The nanobody in this example covers a surface of YafQ made of a helix, the loop that follows it and a neighboring pair of strands, where hydrophobic side chains lie among acidic and basic ones. YafQ is the mRNA-degrading toxin of the bacterial YafQ-DinJ toxin-antitoxin module.

Target sequence: MKVMQTPRFQRAAKKLKRSQKADLDNAIRCLIEEPDIGDVKVGDLAGIRVYKFKMTGQLTLLAYRYDDGELTLTLLMLGSHENFYRDLKR

Starting nanobody sequence: QVQLQESGGGLVQAGGSLRLSCAASGRIFSIHEMGWYRQAPGKERELVATIFRSGFSTYADSVRGRFTIARDNAKNTVYLQMNSLNPEDTAVYYCNAFVLDKETRETFDYWGQGTQVTVSS

The predicted pose of the binder on its target:
Amino acid sequence: MKVMQTPRFQRAAKKLKRSQKADLDNAIRCLIEEPDIGDVKVGDLAGIRVYKFKMTGQLTLLAYRYDDGELTLTLLMLGSHENFYRDLKR
Amino acid sequence: QVQLQESGGGLVQAGGSLRLSCAASGRIFSIHEMGWYRQAPGKERELVATIFRSGFSTYADSVRGRFTIARDNAKNTVYLQMNSLNPEDTAVYYCNAFVLDKETRETFDYWGQGTQVTVSS
Repeated sequence: MKVMQTPRFQRAAKKLKRSQKADLDNAIRCLIEEPDIGDVKVGDLAGIRVYKFKMTGQLTLLAYRYDDGELTLTLLMLGSHENFYRDLKR
Repeated sequence: QVQLQESGGGLVQAGGSLRLSCAASGRIFSIHEMGWYRQAPGKERELVATIFRSGFSTYADSVRGRFTIARDNAKNTVYLQMNSLNPEDTAVYYCNAFVLDKETRETFDYWGQGTQVTVSS
């Protein structure tokens, strides 16, 4: 499985504390094992999936794409529930 | 749809140990993660430890090295082993189950009633 990250995702991940990073790393591992676990989005967000997990006890959303033909997981955005979908659209 | 029952709290001397238990019932196959939180008087509830279905565990910095979270999947029970307790660990401890429904992708939090831990100096 090839894992790619967007600059937006990289910037968000860089700001995380060690304990938050550990939860993110576990969430990514879960996605690698089960890439279809995220909620499939439609419309303007077609092709995007959103995985919900706890980061140090806080509900956190991870937007991603999965290309099963190329076995590629692309991490798009990380954020809290508030304004997440608006920000994902830009 | 998930019920949680905590037990094992009580009064203990500083330096002592306690083991908390949280038994889950109901739609337990939907549980993605379980954890322990605590709330001291006048403070906000804080995360103590989590454990995933896979066994991956995380800890708050204040308890790392002293507390251990473990799961017995056969009994659907999560334990918190608390060693080297000090008075700052005094709080009501709450069990939490985080459910992710794979069909609907909805998430839910379920909470136990809480169990008191008091550490005397």

With each chain numbered sequentially, the binder's second complementarity-determining region (CDR2) rests on the target helix near Asn26. CDR1 and CDR3 meet the target strand running from Tyr51 to Lys54, and CDR3 also reaches the loop around target Asp39. Each trial makes one substitution in the working design, the best design so far, and is judged against it. All structures and binding changes here are computational predictions, not experimental observations.

## Trial 1: L100S

After L100S, predicted binding to the target is greatly reduced. Leu100 in CDR3 lies against target Ile37 and Tyr51, and with serine there the binder has no reliable pose. A small polar side chain probably cannot cover this hydrophobic patch.

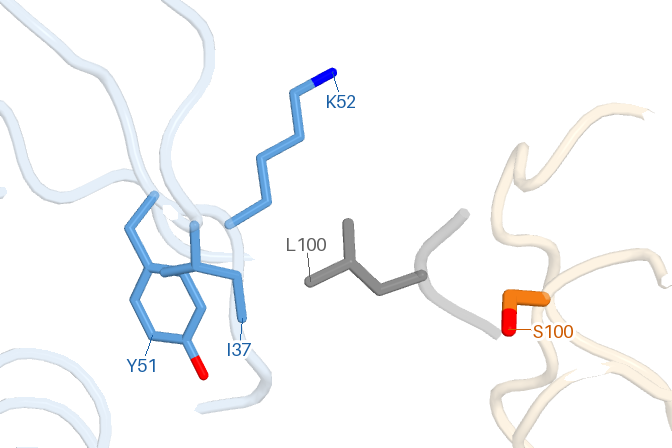
L100S overlaid on the earlier pose, with the old side chain in gray, the new one in orange, and target Ile37, Tyr51 and Lys52 in blue. Only one of the repeated predictions is pictured each time, with dashes for its possible hydrogen bonds; the discussion ignores those that don't recur across predictions.

## Trial 2: F98W

F98W is predicted to weaken binding severely. Phe98 in CDR3 nestles against target Phe53, Lys54 and Leu59, whereas the tryptophan variant cannot be placed with confidence. Both residues are aromatic, so the larger ring may simply not fit.

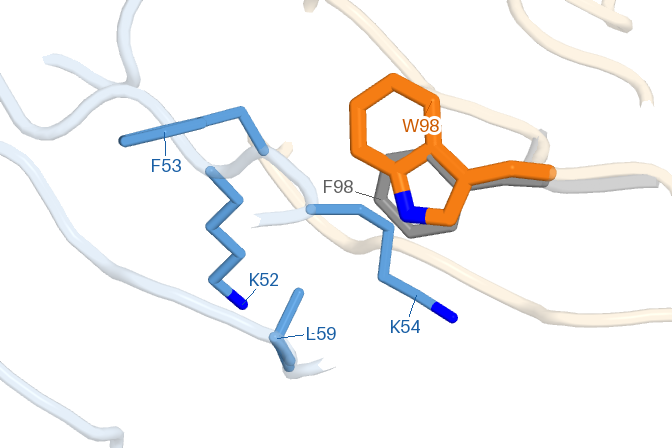
F98W overlaid on the earlier pose, with target Phe53, Lys54 and Leu59.

## Trial 3: F56Y

For F56Y, the computed binding outlook is positive. Phe56 in CDR2 leans on target Asn26 and Arg29. Tyrosine keeps the Asn26 contact and hydrogen-bonds to the backbone of target Ala22 and Asp23, as well as to the Asp23 side chain.

The added hydroxyl appears to suit this polar part of the helix, outweighing the loss of packing between binder Tyr37 and target Gly57 and between binder Phe52 and target Asn26. F56Y enters the working design.

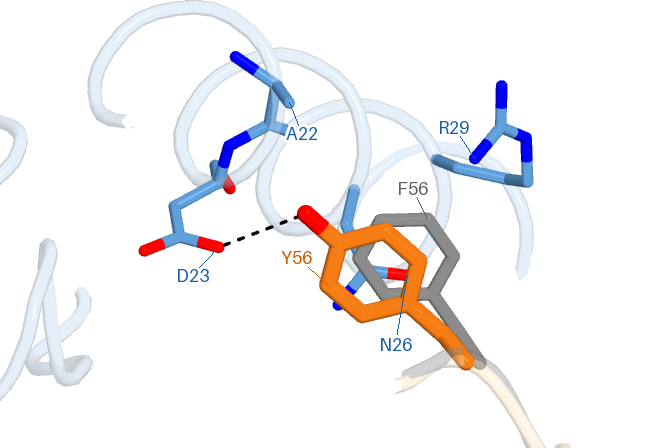
F56Y with target Ala22, Asp23, Asn26 and Arg29.

## Trial 4: R105W

When R105W is introduced, predicted binding declines steeply. Arg105 in CDR3 hydrogen-bonds to the backbone of target Asp36 and Ile37 and rests against Ile37 and Asp39. Tryptophan yields no dependable pose, perhaps because its rigid bulk cannot follow the loop as arginine does.

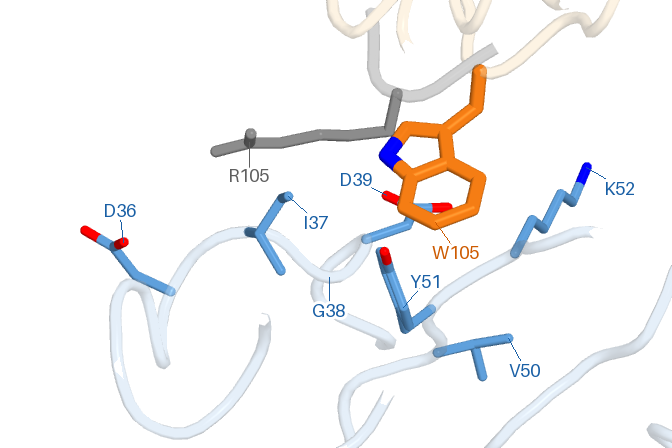
R105W with target Asp36 through Asp39 and Val50 through Lys52.

## Trial 5: R105H

The binder bearing R105H is expected to engage the target more tightly than the working design does. Histidine gives up arginine's hydrogen bonds to the loop but stays against target Asp39, and its backbone now hydrogen-bonds to target Lys52. The compact ring may let CDR3 settle against the strand. R105H is carried forward with F56Y.

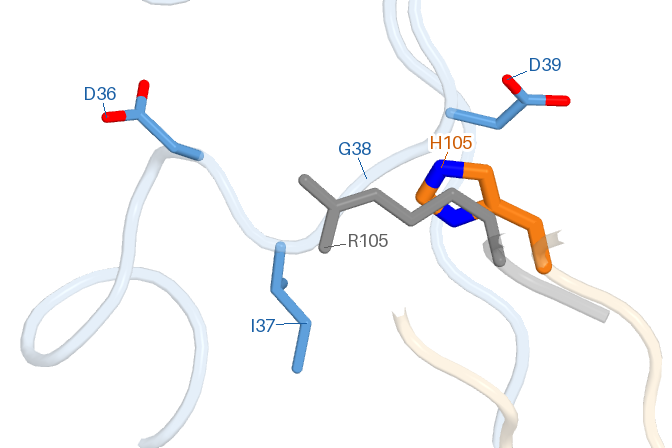
R105H beside target Asp36, Ile37, Gly38 and Asp39.

## Trial 6: E33S

The prediction for E33S is that binding holds roughly steady. Glu33 in CDR1 lies against target Lys54, while serine makes no lasting target contact, and binder His32 loses its packing with target Tyr51. Glutamate thus seems to contribute little overall, despite the opposite charge nearby. The working design keeps Glu33.

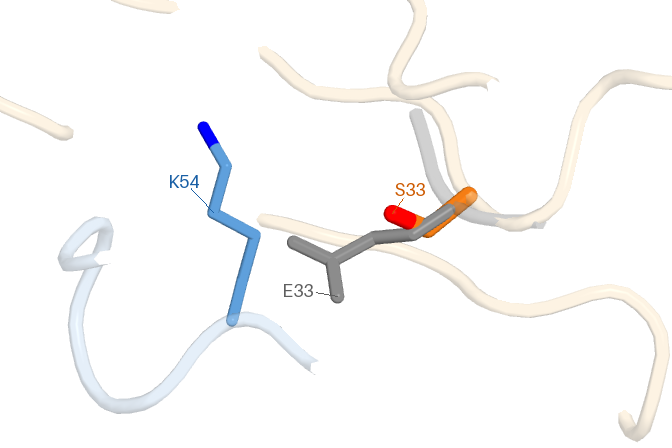
E33S beside target Lys54.

## Trial 7: F98G

Modelled binding after F98G is much reduced. Glycine removes the ring that meets target Phe53, Lys54 and Leu59, and no trustworthy pose emerges. The substitution probably leaves a cavity and may also loosen the base of CDR3.

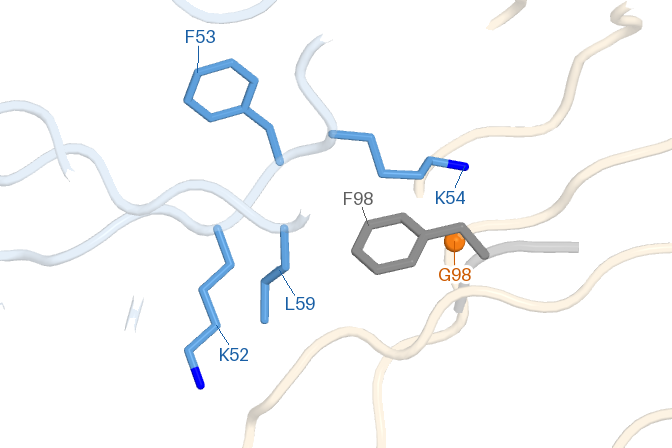
F98G with target Lys52, Phe53, Lys54 and Leu59.

## Trial 8: T107P

T107P greatly weakens predicted binding. Thr107 in CDR3 touches target Lys52. Proline touches both Lys52 and Leu59, but the backbone hydrogen bond from binder His105 to target Lys52 disappears. Proline restricts the backbone and lacks an amide hydrogen, so it plausibly disturbs the alignment of CDR3 with the strand.

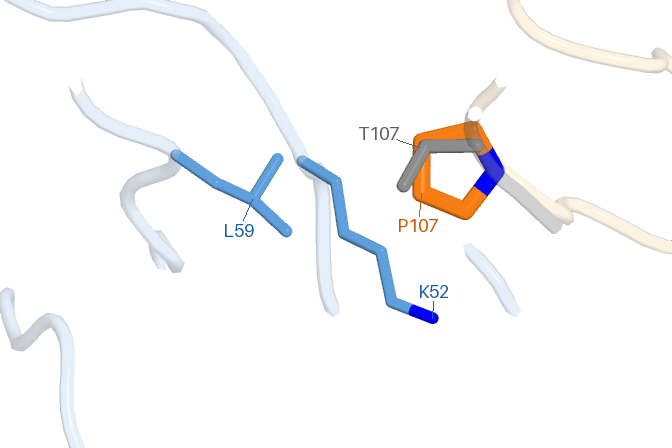
T107P with target Lys52 and Leu59.

## Trial 9: D109Q

The computed outlook for D109Q is strongly negative. Asp109 in CDR3 forms a salt bridge with target Lys54, and the glutamine variant has no convincing placement. Glutamine is both longer and neutral, with the missing charge the likely cause.

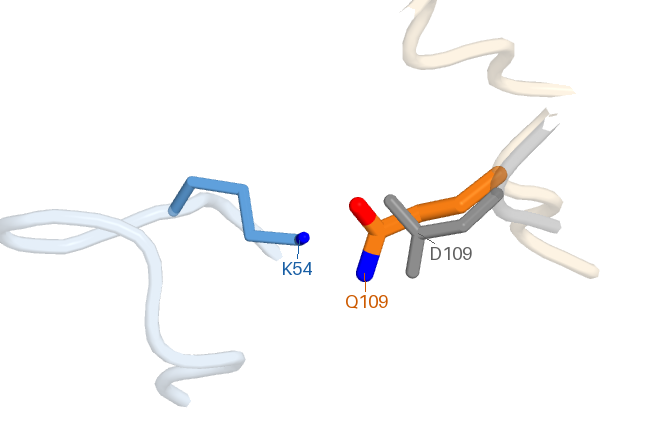
D109Q overlaid on the earlier pose, with target Lys54.

## Trial 10: E33G

With E33G introduced, predicted binding falls sharply. The side chain that meets target Lys54 is gone, and the pose becomes uncertain. Since serine loses that contact at little cost, a better explanation may be that glycine makes CDR1 too flexible.

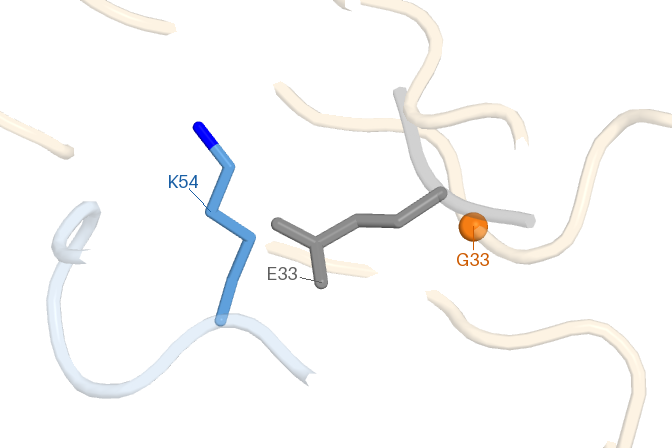
E33G beside target Lys54.

## Trial 11: H105E

The binder carrying H105E is predicted to hold the target far less tightly than the working design does. His105 contacts target Asp39 and Lys52, but glutamate leaves the complex without a reliable arrangement. Repulsion between the new carboxylate and Asp39 is a reasonable inference.

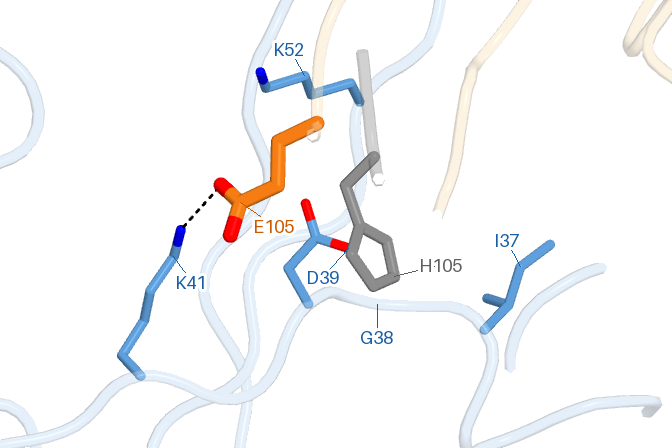
H105E with target Ile37, Gly38, Asp39, Lys41 and Lys52.

## Trial 12: E33W

For E33W, the result is a large deterioration in computed binding. The pose shifts, and tryptophan lies against target Asn26 where glutamate meets Lys54. Binder His32 trades target Tyr51 for a hydrogen bond to Glu34, binder Leu47 moves from target Thr56 to Ala22, and binder Tyr37 gains a hydrogen bond to target Asp23. The bulky ring appears to force a poorer overall fit despite these new contacts.

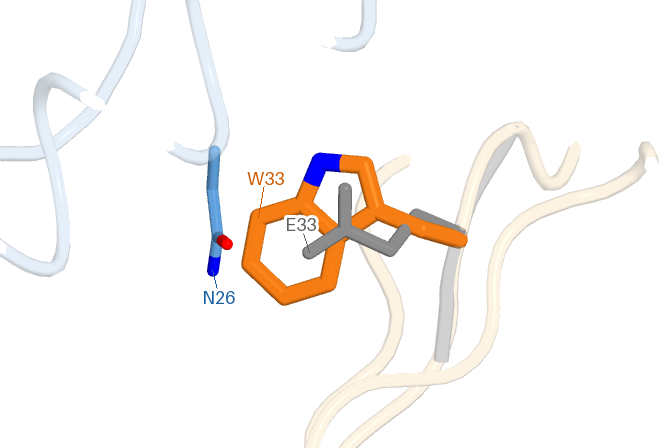
E33W with target Asn26, the old binder overlaid on the new pose.

## Trial 13: H105S

Predicted binding after H105S is reduced. Like histidine, serine touches target Asp39 and makes the backbone hydrogen bond to target Lys52, and it even adds a hydrogen bond to Asp39. The contacts alone do not explain the decline.

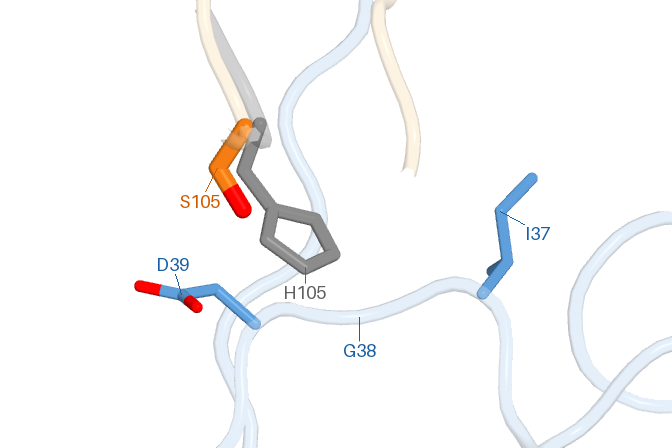
H105S beside target Ile37, Gly38 and Asp39.

## Trial 14: D109T

D109T is expected to weaken binding greatly. Threonine cannot replace aspartate's salt bridge to target Lys54, and no credible pose results. A short neutral residue fares as poorly as the longer glutamine, which supports the importance of charge here.

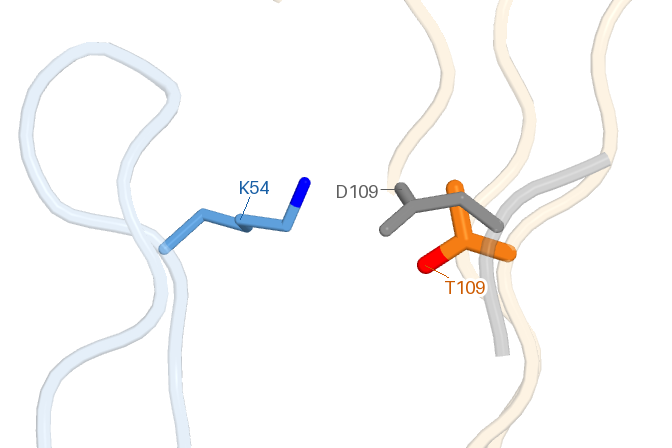
D109T overlaid on the earlier pose, with target Lys54.

## Trial 15: E33Q

For E33Q, the modelled binding outlook is strongly positive. Glutamine preserves glutamate's packing against target Lys54 and adds a hydrogen bond to that residue's backbone. Elsewhere, binder Thr50 gains a hydrogen bond to target Asp23 and binder Phe52 settles against target Ala27 and Phe53, although binder Leu100 loses contact with target Tyr51.

Glutamine is about the size of glutamate, but its amide can donate a hydrogen bond, which a carboxylate cannot. That difference may seat CDR1 and the neighboring CDR2 more snugly. E33Q joins F56Y+R105H in the working design.

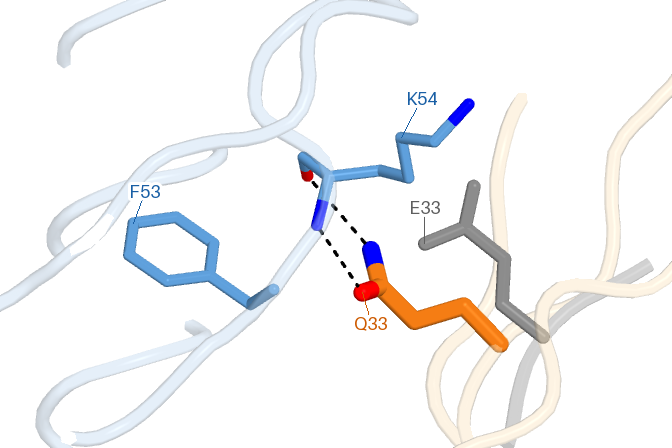
E33Q with target Phe53 and Lys54.

## Trial 16: H105R

When H105R restores the original residue, predicted binding declines. Arginine stays against target Asp39 and forms a salt bridge with it, but the backbone hydrogen bond to target Lys52 is lost, as is the contact of binder Thr58 with target Ser19. The new charge pair apparently does not repay these losses.

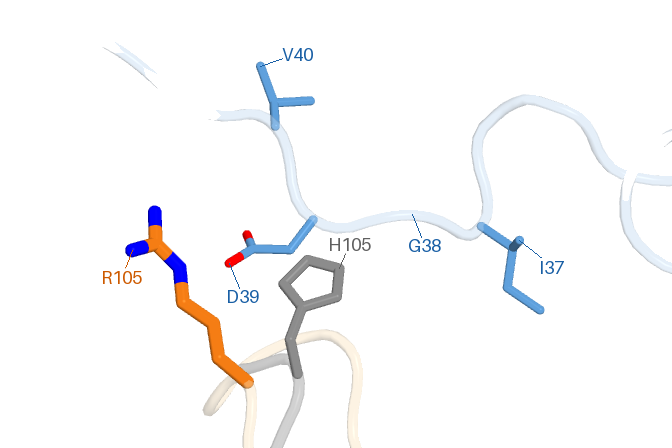
H105R beside target Ile37, Gly38, Asp39 and Val40.

## Trial 17: F98L

The binder bearing F98L is computed to engage the target much less tightly than the working design does. Leucine still reaches target Phe53, Lys54 and Leu59, but the surrounding interface changes. Hydrogen bonds from binder His32 to target Tyr51 and from binder Thr50 to target Asp23 vanish, and binder Tyr56 leaves target Cys30.

In exchange, binder His32 and Tyr37 touch target Ile37 and Gly57, respectively, and the backbone of binder Thr107 hydrogen-bonds to target Asp39. The phenyl ring may therefore set how the whole binder sits.

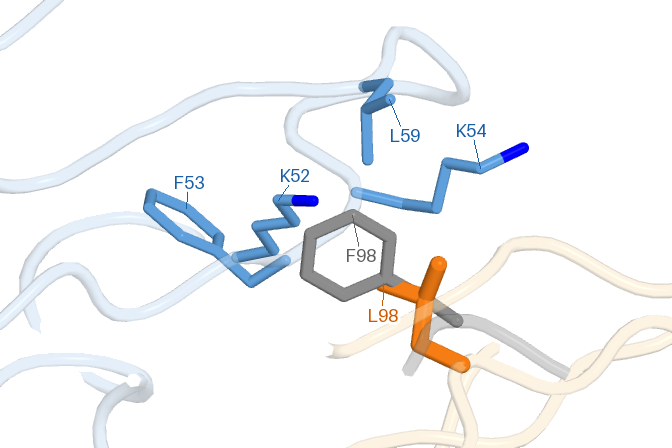
F98L with target Phe53, Lys54 and Leu59, the old binder overlaid on the new pose.

## Trial 18: F98M

The prediction for F98M is that binding deteriorates. Methionine keeps the contacts with target Lys54 and Leu59 but exchanges Phe53 for Lys52, and the gains and losses elsewhere match those of leucine. Its longer, flexible chain may imitate phenylalanine somewhat better, which would account for the smaller penalty.

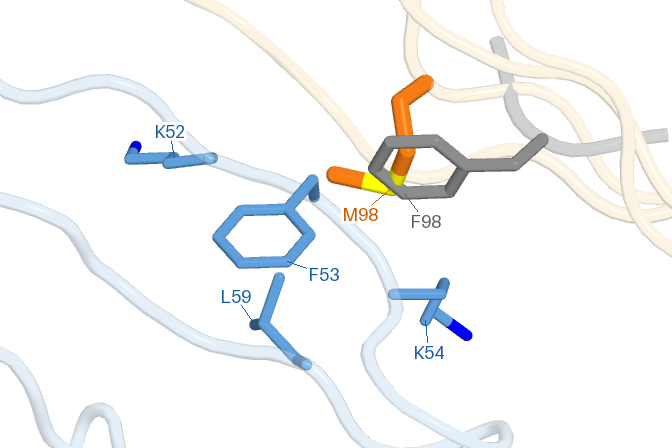
F98M with target Lys52, Phe53, Lys54 and Leu59.

## Trial 19: T50I

After T50I, expected binding is greatly reduced. Thr50 in CDR2 hydrogen-bonds to target Asp23, whereas isoleucine only grazes target Asp23, Lys54, Thr56 and Gly57. Binder Thr58 also loses its packing with target Ser19 and its hydrogen bond to target Asn26. Removing the hydroxyl probably deprives Asp23 of a partner without supplying useful hydrophobic contact.

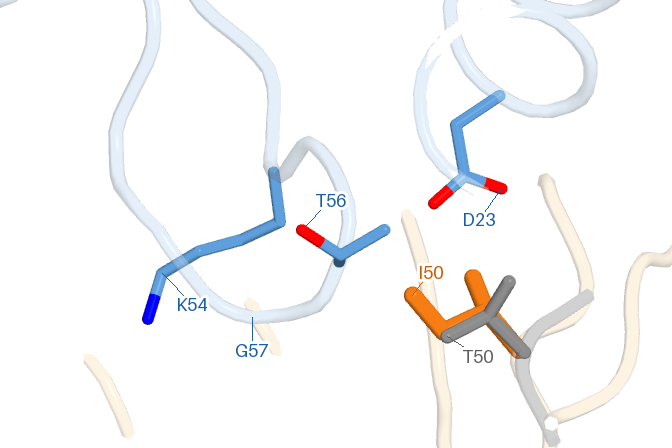
T50I with target Asp23, Lys54, Thr56 and Gly57.

## The resulting design

The best design overall is E33Q+F56Y+R105H. It is predicted to bind far better than the starting nanobody, and its interface is modelled with confidence.

Final sequence: QVQLQESGGGLVQAGGSLRLSCAASGRIFSIHQMGWYRQAPGKERELVATIFRSGYSTYADSVRGRFTIARDNAKNTVYLQMNSLNPEDTAVYYCNAFVLDKETHETFDYWGQGTQVTVSS

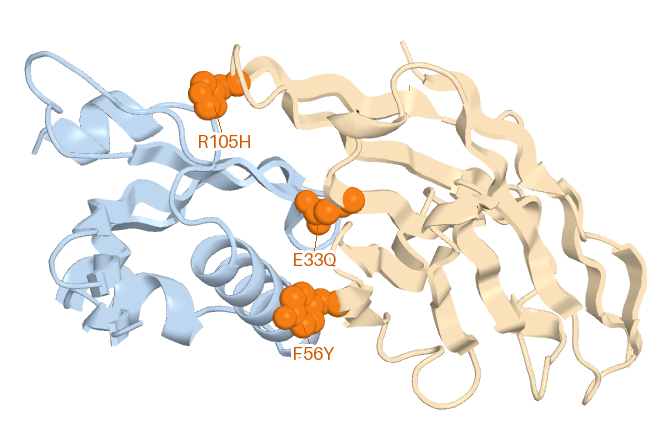
The final complex, with the target in pale blue, the binder in pale orange and the side chains of E33Q+F56Y+R105H as orange spheres.

## What YafQ asks of a binder

Along the target strands, the predictions favor closely matched shapes. Binder position 98 prefers phenylalanine against target Phe53, Lys54 and Leu59 over every larger, smaller or more flexible alternative tried. Target Lys54 also takes a salt bridge from binder Asp109, where negative charge appears necessary, and a hydrogen bond to its backbone from binder Gln33, where a neutral amide does best.

At the target loop, they favor a hydrophobic residue such as binder Leu100 against Ile37. Histidine is preferred at binder position 105, touching target Asp39 while its backbone bonds to target Lys52.

On the helix, they favor hydroxyl-bearing side chains at binder positions 50 and 56. Binder Thr50 hydrogen-bonds to target Asp23. In the final complex, binder Tyr56 lies along target Asn26, Arg29 and Cys30 and hydrogen-bonds to target Glu33, so its polar partner differs from those it has when first introduced.

The predictions argue against glycine or tryptophan at binder positions 33 and 98, serine at 100, an acidic or very bulky residue at 105, proline at 107, a neutral residue at 109 and isoleucine at 50. They also caution against judging a substitution by one added contact, since a new hydrogen bond or salt bridge can accompany weaker predicted binding.